# Fitting a nanobody to a helical patch on a DUF4351 protein

How can a binder grip a surface where oily side chains lie among charged ones? The target, a DUF4351 domain-containing protein from Nonomuraea, poses this problem across two helical stretches. Its nonpolar groups reward close packing, its charges are costly to bury without a partner, and its glycines leave the backbone exposed.

Target sequence: MGMQTYPYQGEYAESLLAEGEARGEAKGLLKILGVRGIAVPDEVRERIMACEDPAVVDGWLDRAFTVDSVEELFA

Starting nanobody: QVQLVESGGGLVQAGGSLRLSCAASGSISTLSIYGWYRQAPGKQRELVAAILSERIIYYADSVKGRFTISRDNAKNTVYLQMNSLKPGDTAVYYCNLAQYKDGRAYEYWGQGTQVTVSS

The two are predicted to dock like this:
């Protein structure tokens, strides 16, 4: 029942936190694009939601406020 | 519909501070982005800062570390705290609201407030 504290558990917990952070940022990114009226094809949505690296998604988030198309996110 | 009213502009010496406010009235969606744009004479309007939430915020490189955007959803108001002002910050500052409602994206602009930074 208690929390595990050995190194194996720490690495697993860090991986889950990173995935959760990336997923949350991806949803924020899609909200920005939607609010701005930027078209997001299904394959682009899937690519964004599948990214597990929060630093990459964070870079896309910054661009989302100024781009005119989804292609500009990935430049 | 939505109306945006900016306030807080004025004349300030270089190195000084100003705080801009923009009050939004009307039907405001929780799925909304407030932005501050500026336009100097002879230049194109540029996005200075934007906020979707406390954790999702944008700043232009030219203002990072000096300007802070925040929003108060209870008052439907967005703020721009401008510190360490430079003559190059002189411009008309416009409040912008983008929001998603009823399957559509909408955009609204304020009338603008002048900020003048003297050397």
């Amino acid at each position: 029942m208690g929390m595990q504290t050995y190194p194996y558990q720490g690495e697993y917990a860090e991986s889950l936190l990173a995935e959760g952070e990336a997923r949350g940022e991806a949803k924020g990114l899609l909200k920005i694009l939607g609010v701005r009226g930027i078209a997001v094809p299904d394959e682009v949505r899937e690519r964004i939601m599948a990214c597990e690296d929060p630093a990459v998604v964070d870079g896309w988030l910054d661009r989302a406020f100024t781009v005119d198309s989804v292609e500009e996110l990935f430049a | 519909q939505v109306q945006l009213v900016e306030s807080g502009g004025g004349l300030v010496q270089a190195g000084g501070s100003l705080r801009l406010s923009c009050a939004a009235s009307g039907s405001i969606s929780t799925l909304s982005i407030y932005g501050w744009y500026r336009q100097a004479p002879g230049k194109q309007r540029e996005l200075v800062a934007a906020i979707l939430s406390e954790r999702i915020i944008y700043y232009a490189d030219s203002v990072k570390g000096r300007f802070t955007i925040s929003r108060d959803n209870a008052k439907n108001t967005v703020y721009l705290q401008m510190n360490s002002l430079k003559p190059g910050d002189t411009a008309v500052y416009y409040c912008n609201l983008a929001q998603y409602k009823d399957g559509r994206a909408y955009e609204y602009w304020g009338q603008g407030t002048q900020v003048t930074v003297s050397s």

Residues are numbered sequentially along each chain, with no antibody numbering scheme. All structures and binding effects here are computed, and none is measured.

At the start, the nanobody's Ile33 lies against the target's Ile32, Val35 and Phe65. Its Leu47, Ala50, Ile56 and Tyr58 also gather at target Phe65, while its Tyr100 meets target Val35. Each step makes one mutation in the incumbent, the best nanobody so far.

## Step 1. Position 99, CDR3

Is serine in place of Gln99 expected to increase affinity for the target?

Prediction: No; a large decrease is expected.

Gln99 only grazes target Val35, yet the serine variant has no reliable pose. So light a contact does not explain the loss. Glutamine may help shape CDR3, and it stays.

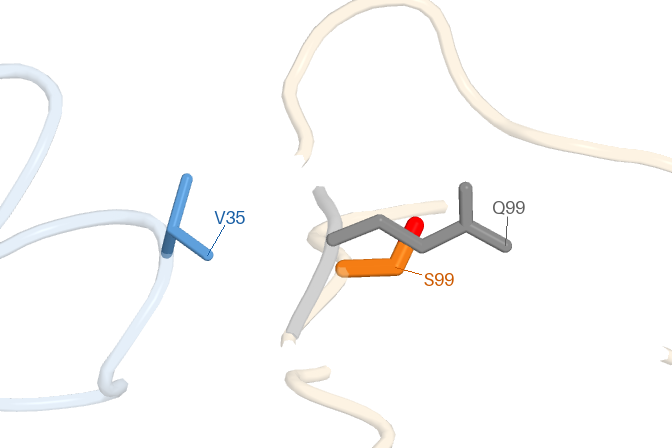
Serine in place of Gln99 near target Val35, with the old side chain gray, the new one orange and target residues blue. The close-ups each come from a single predicted structure, whose polar contacts are dashed; the text follows the consensus of the predictions, so the two can differ.

## Step 2. Position 100, CDR3

Suppose we put aspartate in place of Tyr100. What happens to binding?

Prediction: Binding increases.

Both side chains rest against target Val35, and the binder's framework residue Leu47 gains contact with target Thr66. The aromatic ring seems dispensable, and a smaller polar group may let the nanobody settle better. This variant becomes the incumbent.

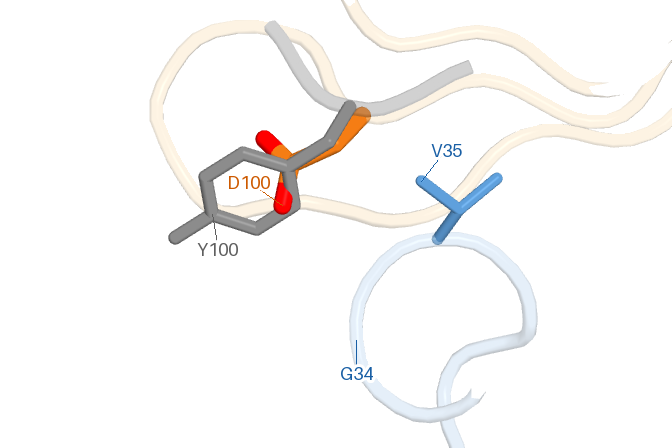
Aspartate in place of Tyr100, with target Gly34 and Val35.

## Step 3. Position 52, CDR2

How does a variant with glycine in place of Leu52 compare with the incumbent in affinity?

Prediction: It falls far short.

Leu52 brushes the target's Gly28, Lys31 and Ile32, whereas glycine leaves the complex without a dependable pose. Leucine probably fills space beside the helix and supports neighboring binder residues, so it is retained.

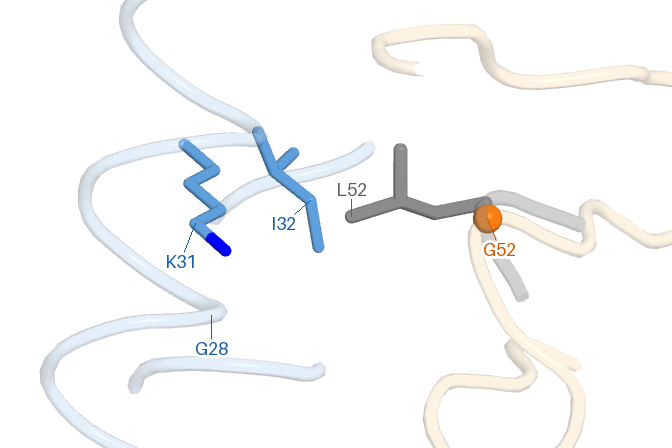
Glycine in place of Leu52, with target Gly28, Lys31 and Ile32.

## Step 4. Position 58, CDR2

Does a variant with tryptophan in place of Tyr58 outperform the incumbent at binding?

Prediction: No, they perform about alike.

Tyr58 lies against target Phe65. Tryptophan keeps that contact, extends to the target's Asp62 and Thr66, and forms a hydrogen bond to the Asp62 backbone. The new bond may merely replace one made with water. Tyrosine stays.

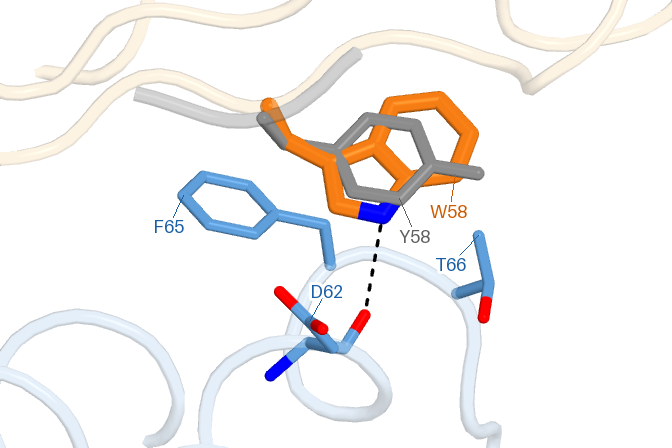
Tryptophan in place of Tyr58, with target Asp62, Phe65 and Thr66.

## Step 5. Position 105, CDR3

True or false: relative to the incumbent, valine in place of Ala105 would favor binding.

Prediction: False; it would disfavor binding.

Ala105 skims the target from Gly34 to Gly37, where a helix ends. Valine presses on target Val35, but the binder's Leu47 loses target Thr66. The branched side chain may nudge the nanobody out of position, and alanine is kept.

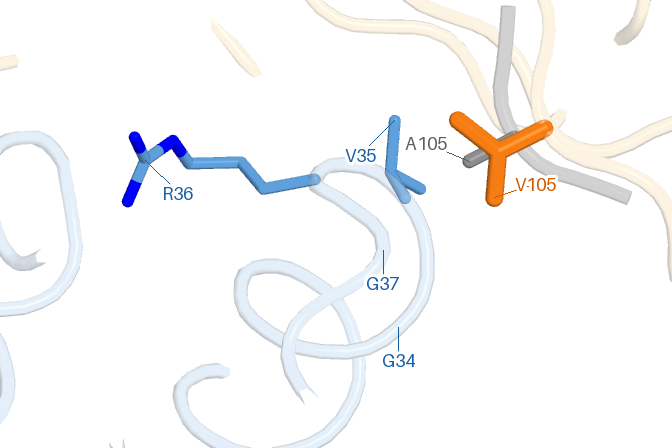
Valine in place of Ala105, with target Gly34, Val35, Arg36 and Gly37.

## Step 6. Position 31, CDR1

Is phenylalanine in place of Leu31 expected to raise affinity?

Prediction: No; a steep drop is expected.

Leu31 nestles against the target's Lys31 and Val35. With phenylalanine, no trustworthy pose emerges. Both residues are hydrophobic, so shape is the likely problem, with a rigid ring fitting poorly where leucine sits. Leucine remains.

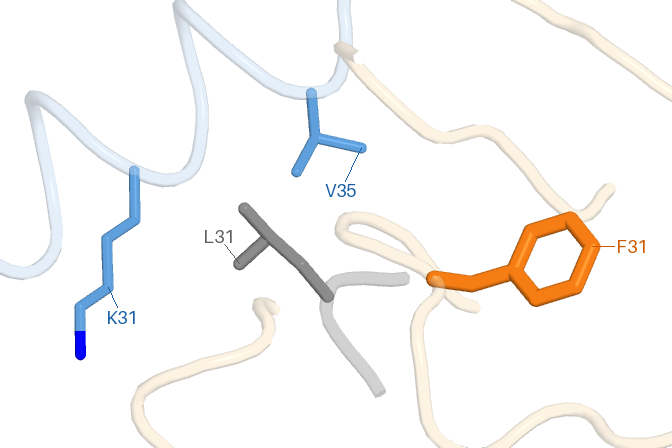
Phenylalanine in place of Leu31, laid onto the earlier design's pose, with target Lys31 and Val35.

## Step 7. Position 32, CDR1

We introduce arginine in place of Ser32. What happens to binding?

Prediction: Binding decreases.

Ser32 lightly touches target Val35. Arginine finds no lasting partner on the target, and the binder's Ile56 loses target Ile32. A long, charged side chain may disturb the nearby packing while offering nothing in return. Serine stays.

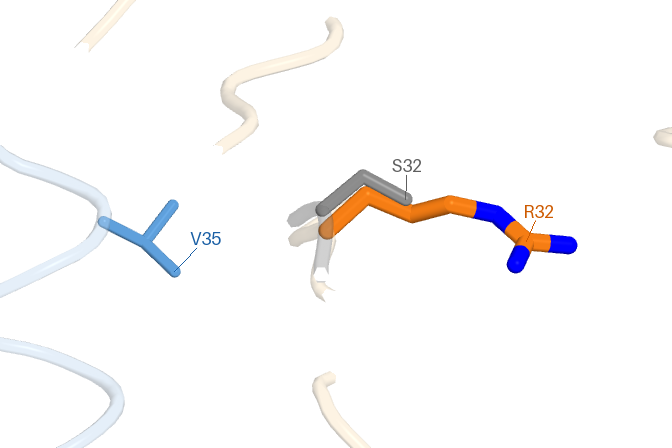
Arginine in place of Ser32, with target Val35.

## Step 8. Position 98, CDR3

How does the affinity of a variant with leucine in place of Ala98 compare with the incumbent's?

Prediction: It falls short.

Ala98 just reaches target Val35. Leucine lies against both Val35 and Arg36 of the target, but the binder's Leu47 loses target Phe65 and Thr66. Added bulk here seems to disrupt packing elsewhere, so alanine is retained.

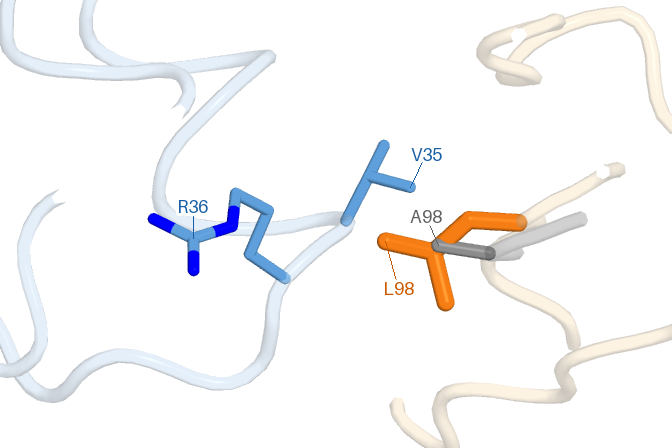
Leucine in place of Ala98, with target Val35 and Arg36.

## Step 9. Position 33, CDR1

Does a variant with phenylalanine in place of Ile33 bind better than the incumbent?

Prediction: No, it underperforms by a wide margin.

Ile33 bridges the target's Ile32, Val35 and Phe65, at the hydrophobic center of the site. The phenylalanine variant cannot be placed with confidence. A broad, stiff ring probably does not fit among these side chains, and the incumbent stands.

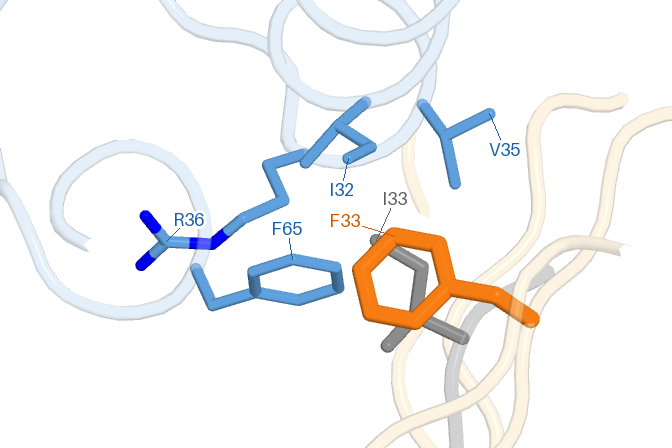
Phenylalanine in place of Ile33, with target Ile32, Val35, Arg36 and Phe65.

## Step 10. Position 33, CDR1

True or false: methionine in place of Ile33 would favor binding.

Prediction: True.

Methionine keeps isoleucine's contacts with the target's Ile32, Val35 and Phe65 and also reaches target Arg36. The binder's Ala98 now sits against target Val35, although its Ile56 loses target Phe65. A slender, flexible chain can probably thread a space that excludes a ring. Met33 joins Asp100 in the new incumbent.

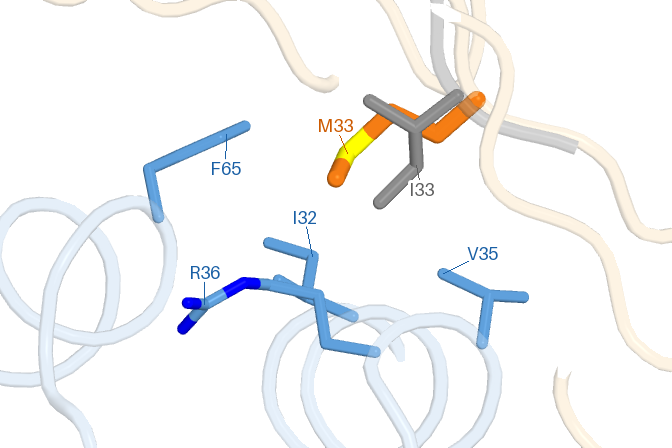
Methionine in place of Ile33, with target Ile32, Val35, Arg36 and Phe65.

## Step 11. Position 58, CDR2

Is phenylalanine in place of Tyr58 expected to increase affinity?

Prediction: No; little change is expected.

Either ring rests on target Phe65, so the tyrosine hydroxyl appears to add little. Together with the tryptophan result, this suggests that an aromatic face suffices here. Tyrosine is kept.

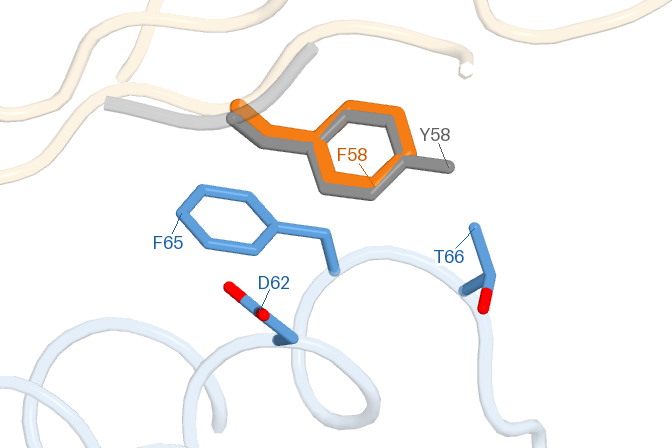
Phenylalanine in place of Tyr58, with target Asp62, Phe65 and Thr66.

## Step 12. Position 105, CDR3

Suppose we put glycine in place of Ala105. What happens to binding?

Prediction: Binding decreases sharply.

Alanine's light contact along target Gly34 to Gly37 shrinks to a touch on Val35, and the binder's Leu31 loses target Lys31. Glycine may loosen CDR3 as well as leave a gap. With valine also disfavored, a methyl group seems the best fit, and alanine stays.

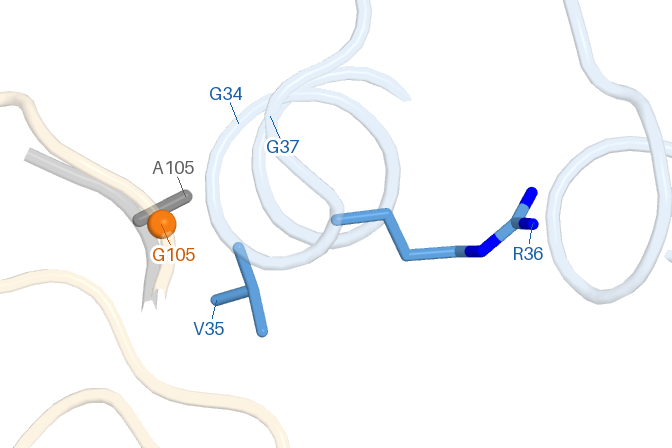
Glycine in place of Ala105, with target Gly34, Val35, Arg36 and Gly37.

## Step 13. Position 56, CDR2

How does a variant with phenylalanine in place of Ile56 compare with the incumbent in affinity?

Prediction: It outperforms the incumbent.

Ile56 contacts the target's Gly28 and Ile32. Phenylalanine trades Ile32 for target Glu25 and Leu61 while keeping Gly28, and the binder's Arg55 comes to rest on target Gly24. Because glycine has no side chain, this face of the helix plausibly offers room for a flat ring. Phe56 is carried forward with Met33 and Asp100.

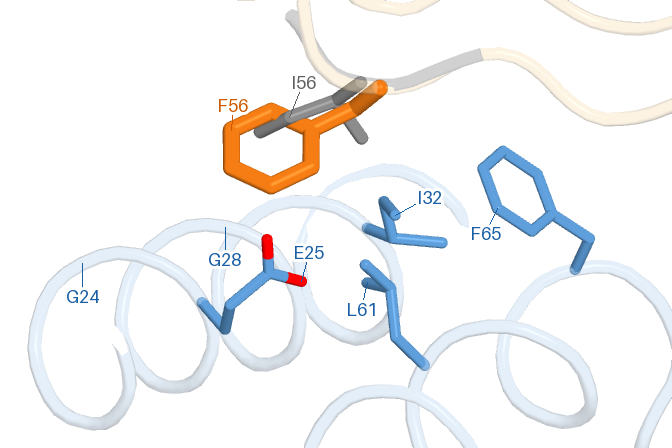
Phenylalanine in place of Ile56, with target Gly24, Glu25, Gly28, Ile32, Leu61 and Phe65.

## Step 14. Position 98, CDR3

Does a variant with isoleucine in place of Ala98 outperform the incumbent at binding?

Prediction: No, it does far worse.

Ala98 already sits against target Val35. Isoleucine adds target Arg36, but the binder's Met33 loses Val35. As with leucine, a larger side chain appears to win its own contacts at the expense of others. Alanine remains.

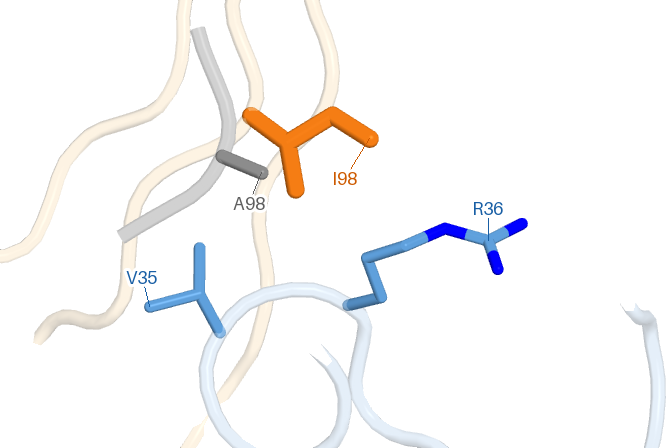
Isoleucine in place of Ala98, with target Val35 and Arg36.

## Step 15. Position 100, CDR3

True or false: glutamine in place of Asp100 would favor binding.

Prediction: False; binding would be largely unaffected.

In this incumbent, Asp100 only grazes the target's Gly34 and Val35, and glutamine does the same. The earlier gain therefore probably owes more to removing tyrosine than to adding a negative charge. Aspartate stays.

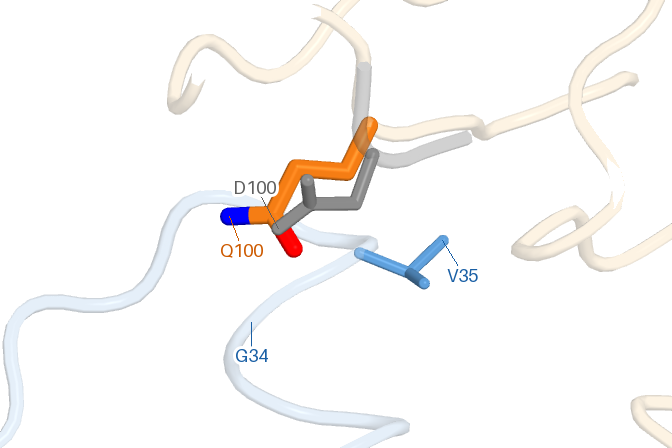
Glutamine in place of Asp100, with target Gly34 and Val35.

## Step 16. Position 32, CDR1

Is asparagine in place of Ser32 expected to increase affinity?

Prediction: No; it should stay about the same.

Ser32 now has no persistent target contact. Asparagine brushes target Val35, and the binder's Leu52 settles against target Ile32, without a clear net benefit. The position seems to accept compact polar residues more readily than arginine. Serine is retained.

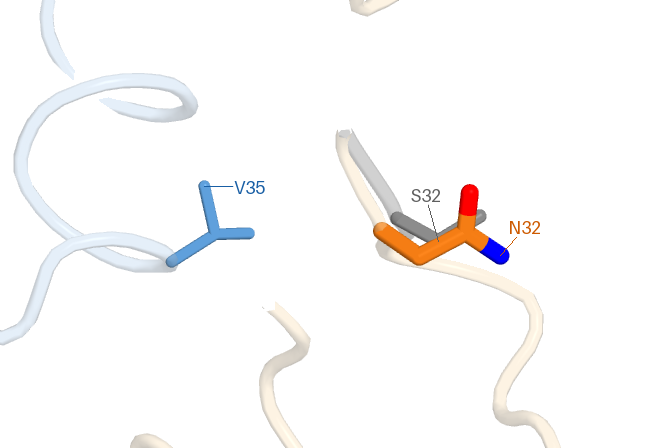
Asparagine in place of Ser32, with target Val35.

## Step 17. Position 52, CDR2

We introduce valine in place of Leu52. What happens to binding?

Prediction: Binding falls steeply.

Leucine lightly touches the target's Gly28, Lys31 and Ile32, while valine reaches only Ile32. The binder's Leu31 loses target Val35, and its Met33 loses target Ile32 and Val35. Together with the glycine result, this suggests that leucine's length braces the CDR1 packing. The incumbent stands.

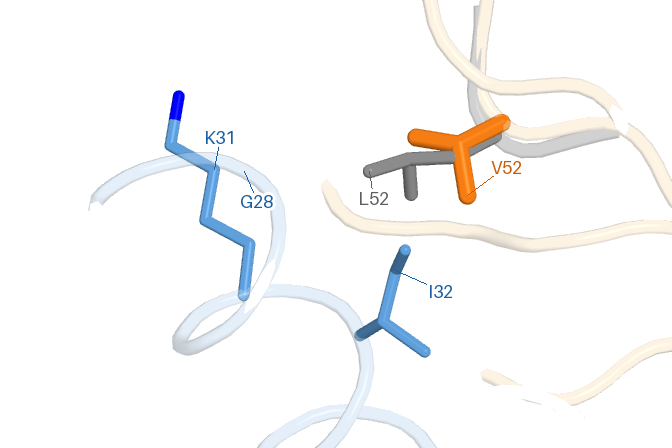
Valine in place of Leu52, with target Gly28, Lys31 and Ile32.

## The resulting design

The best design overall comes from step 13 and carries Met33, Phe56 and Asp100. It is predicted to bind far better than the starting nanobody, and its interface is modelled with confidence.

Final nanobody: QVQLVESGGGLVQAGGSLRLSCAASGSISTLSMYGWYRQAPGKQRELVAAILSERFIYYADSVKGRFTISRDNAKNTVYLQMNSLKPGDTAVYYCNLAQDKDGRAYEYWGQGTQVTVSS

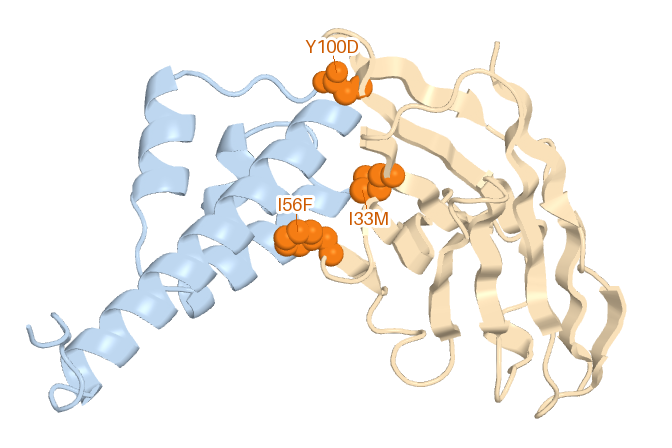
The whole final complex, with the target pale blue, the binder pale orange and the side chains that differ from the start as orange spheres.

## What this target wants

The predictions favor closely fitted nonpolar packing around the target's Ile32, Val35 and Phe65. On the binder, flexible Met33 spans all three, while Leu31 and Ala98 flank target Val35. The binder's Leu47, Ala50 and an aromatic residue at 58 cover target Phe65. Its Phe56 extends the interface over target Glu25, Gly28 and Leu61, with binder Arg55 against target Gly24.

Lightly touching binder residues matter too: the predictions favor keeping Leu52, Gln99 and Ala105. Position 100 does well with aspartate or glutamine, and position 32 with serine or asparagine.

They disfavor phenylalanine at binder positions 31 and 33, arginine at 32, bulkier side chains at 98 and 105, and smaller ones at 52, 99 and 105. A new contact is best judged by what happens to the rest of the interface, since a local gain here often comes with lost packing elsewhere.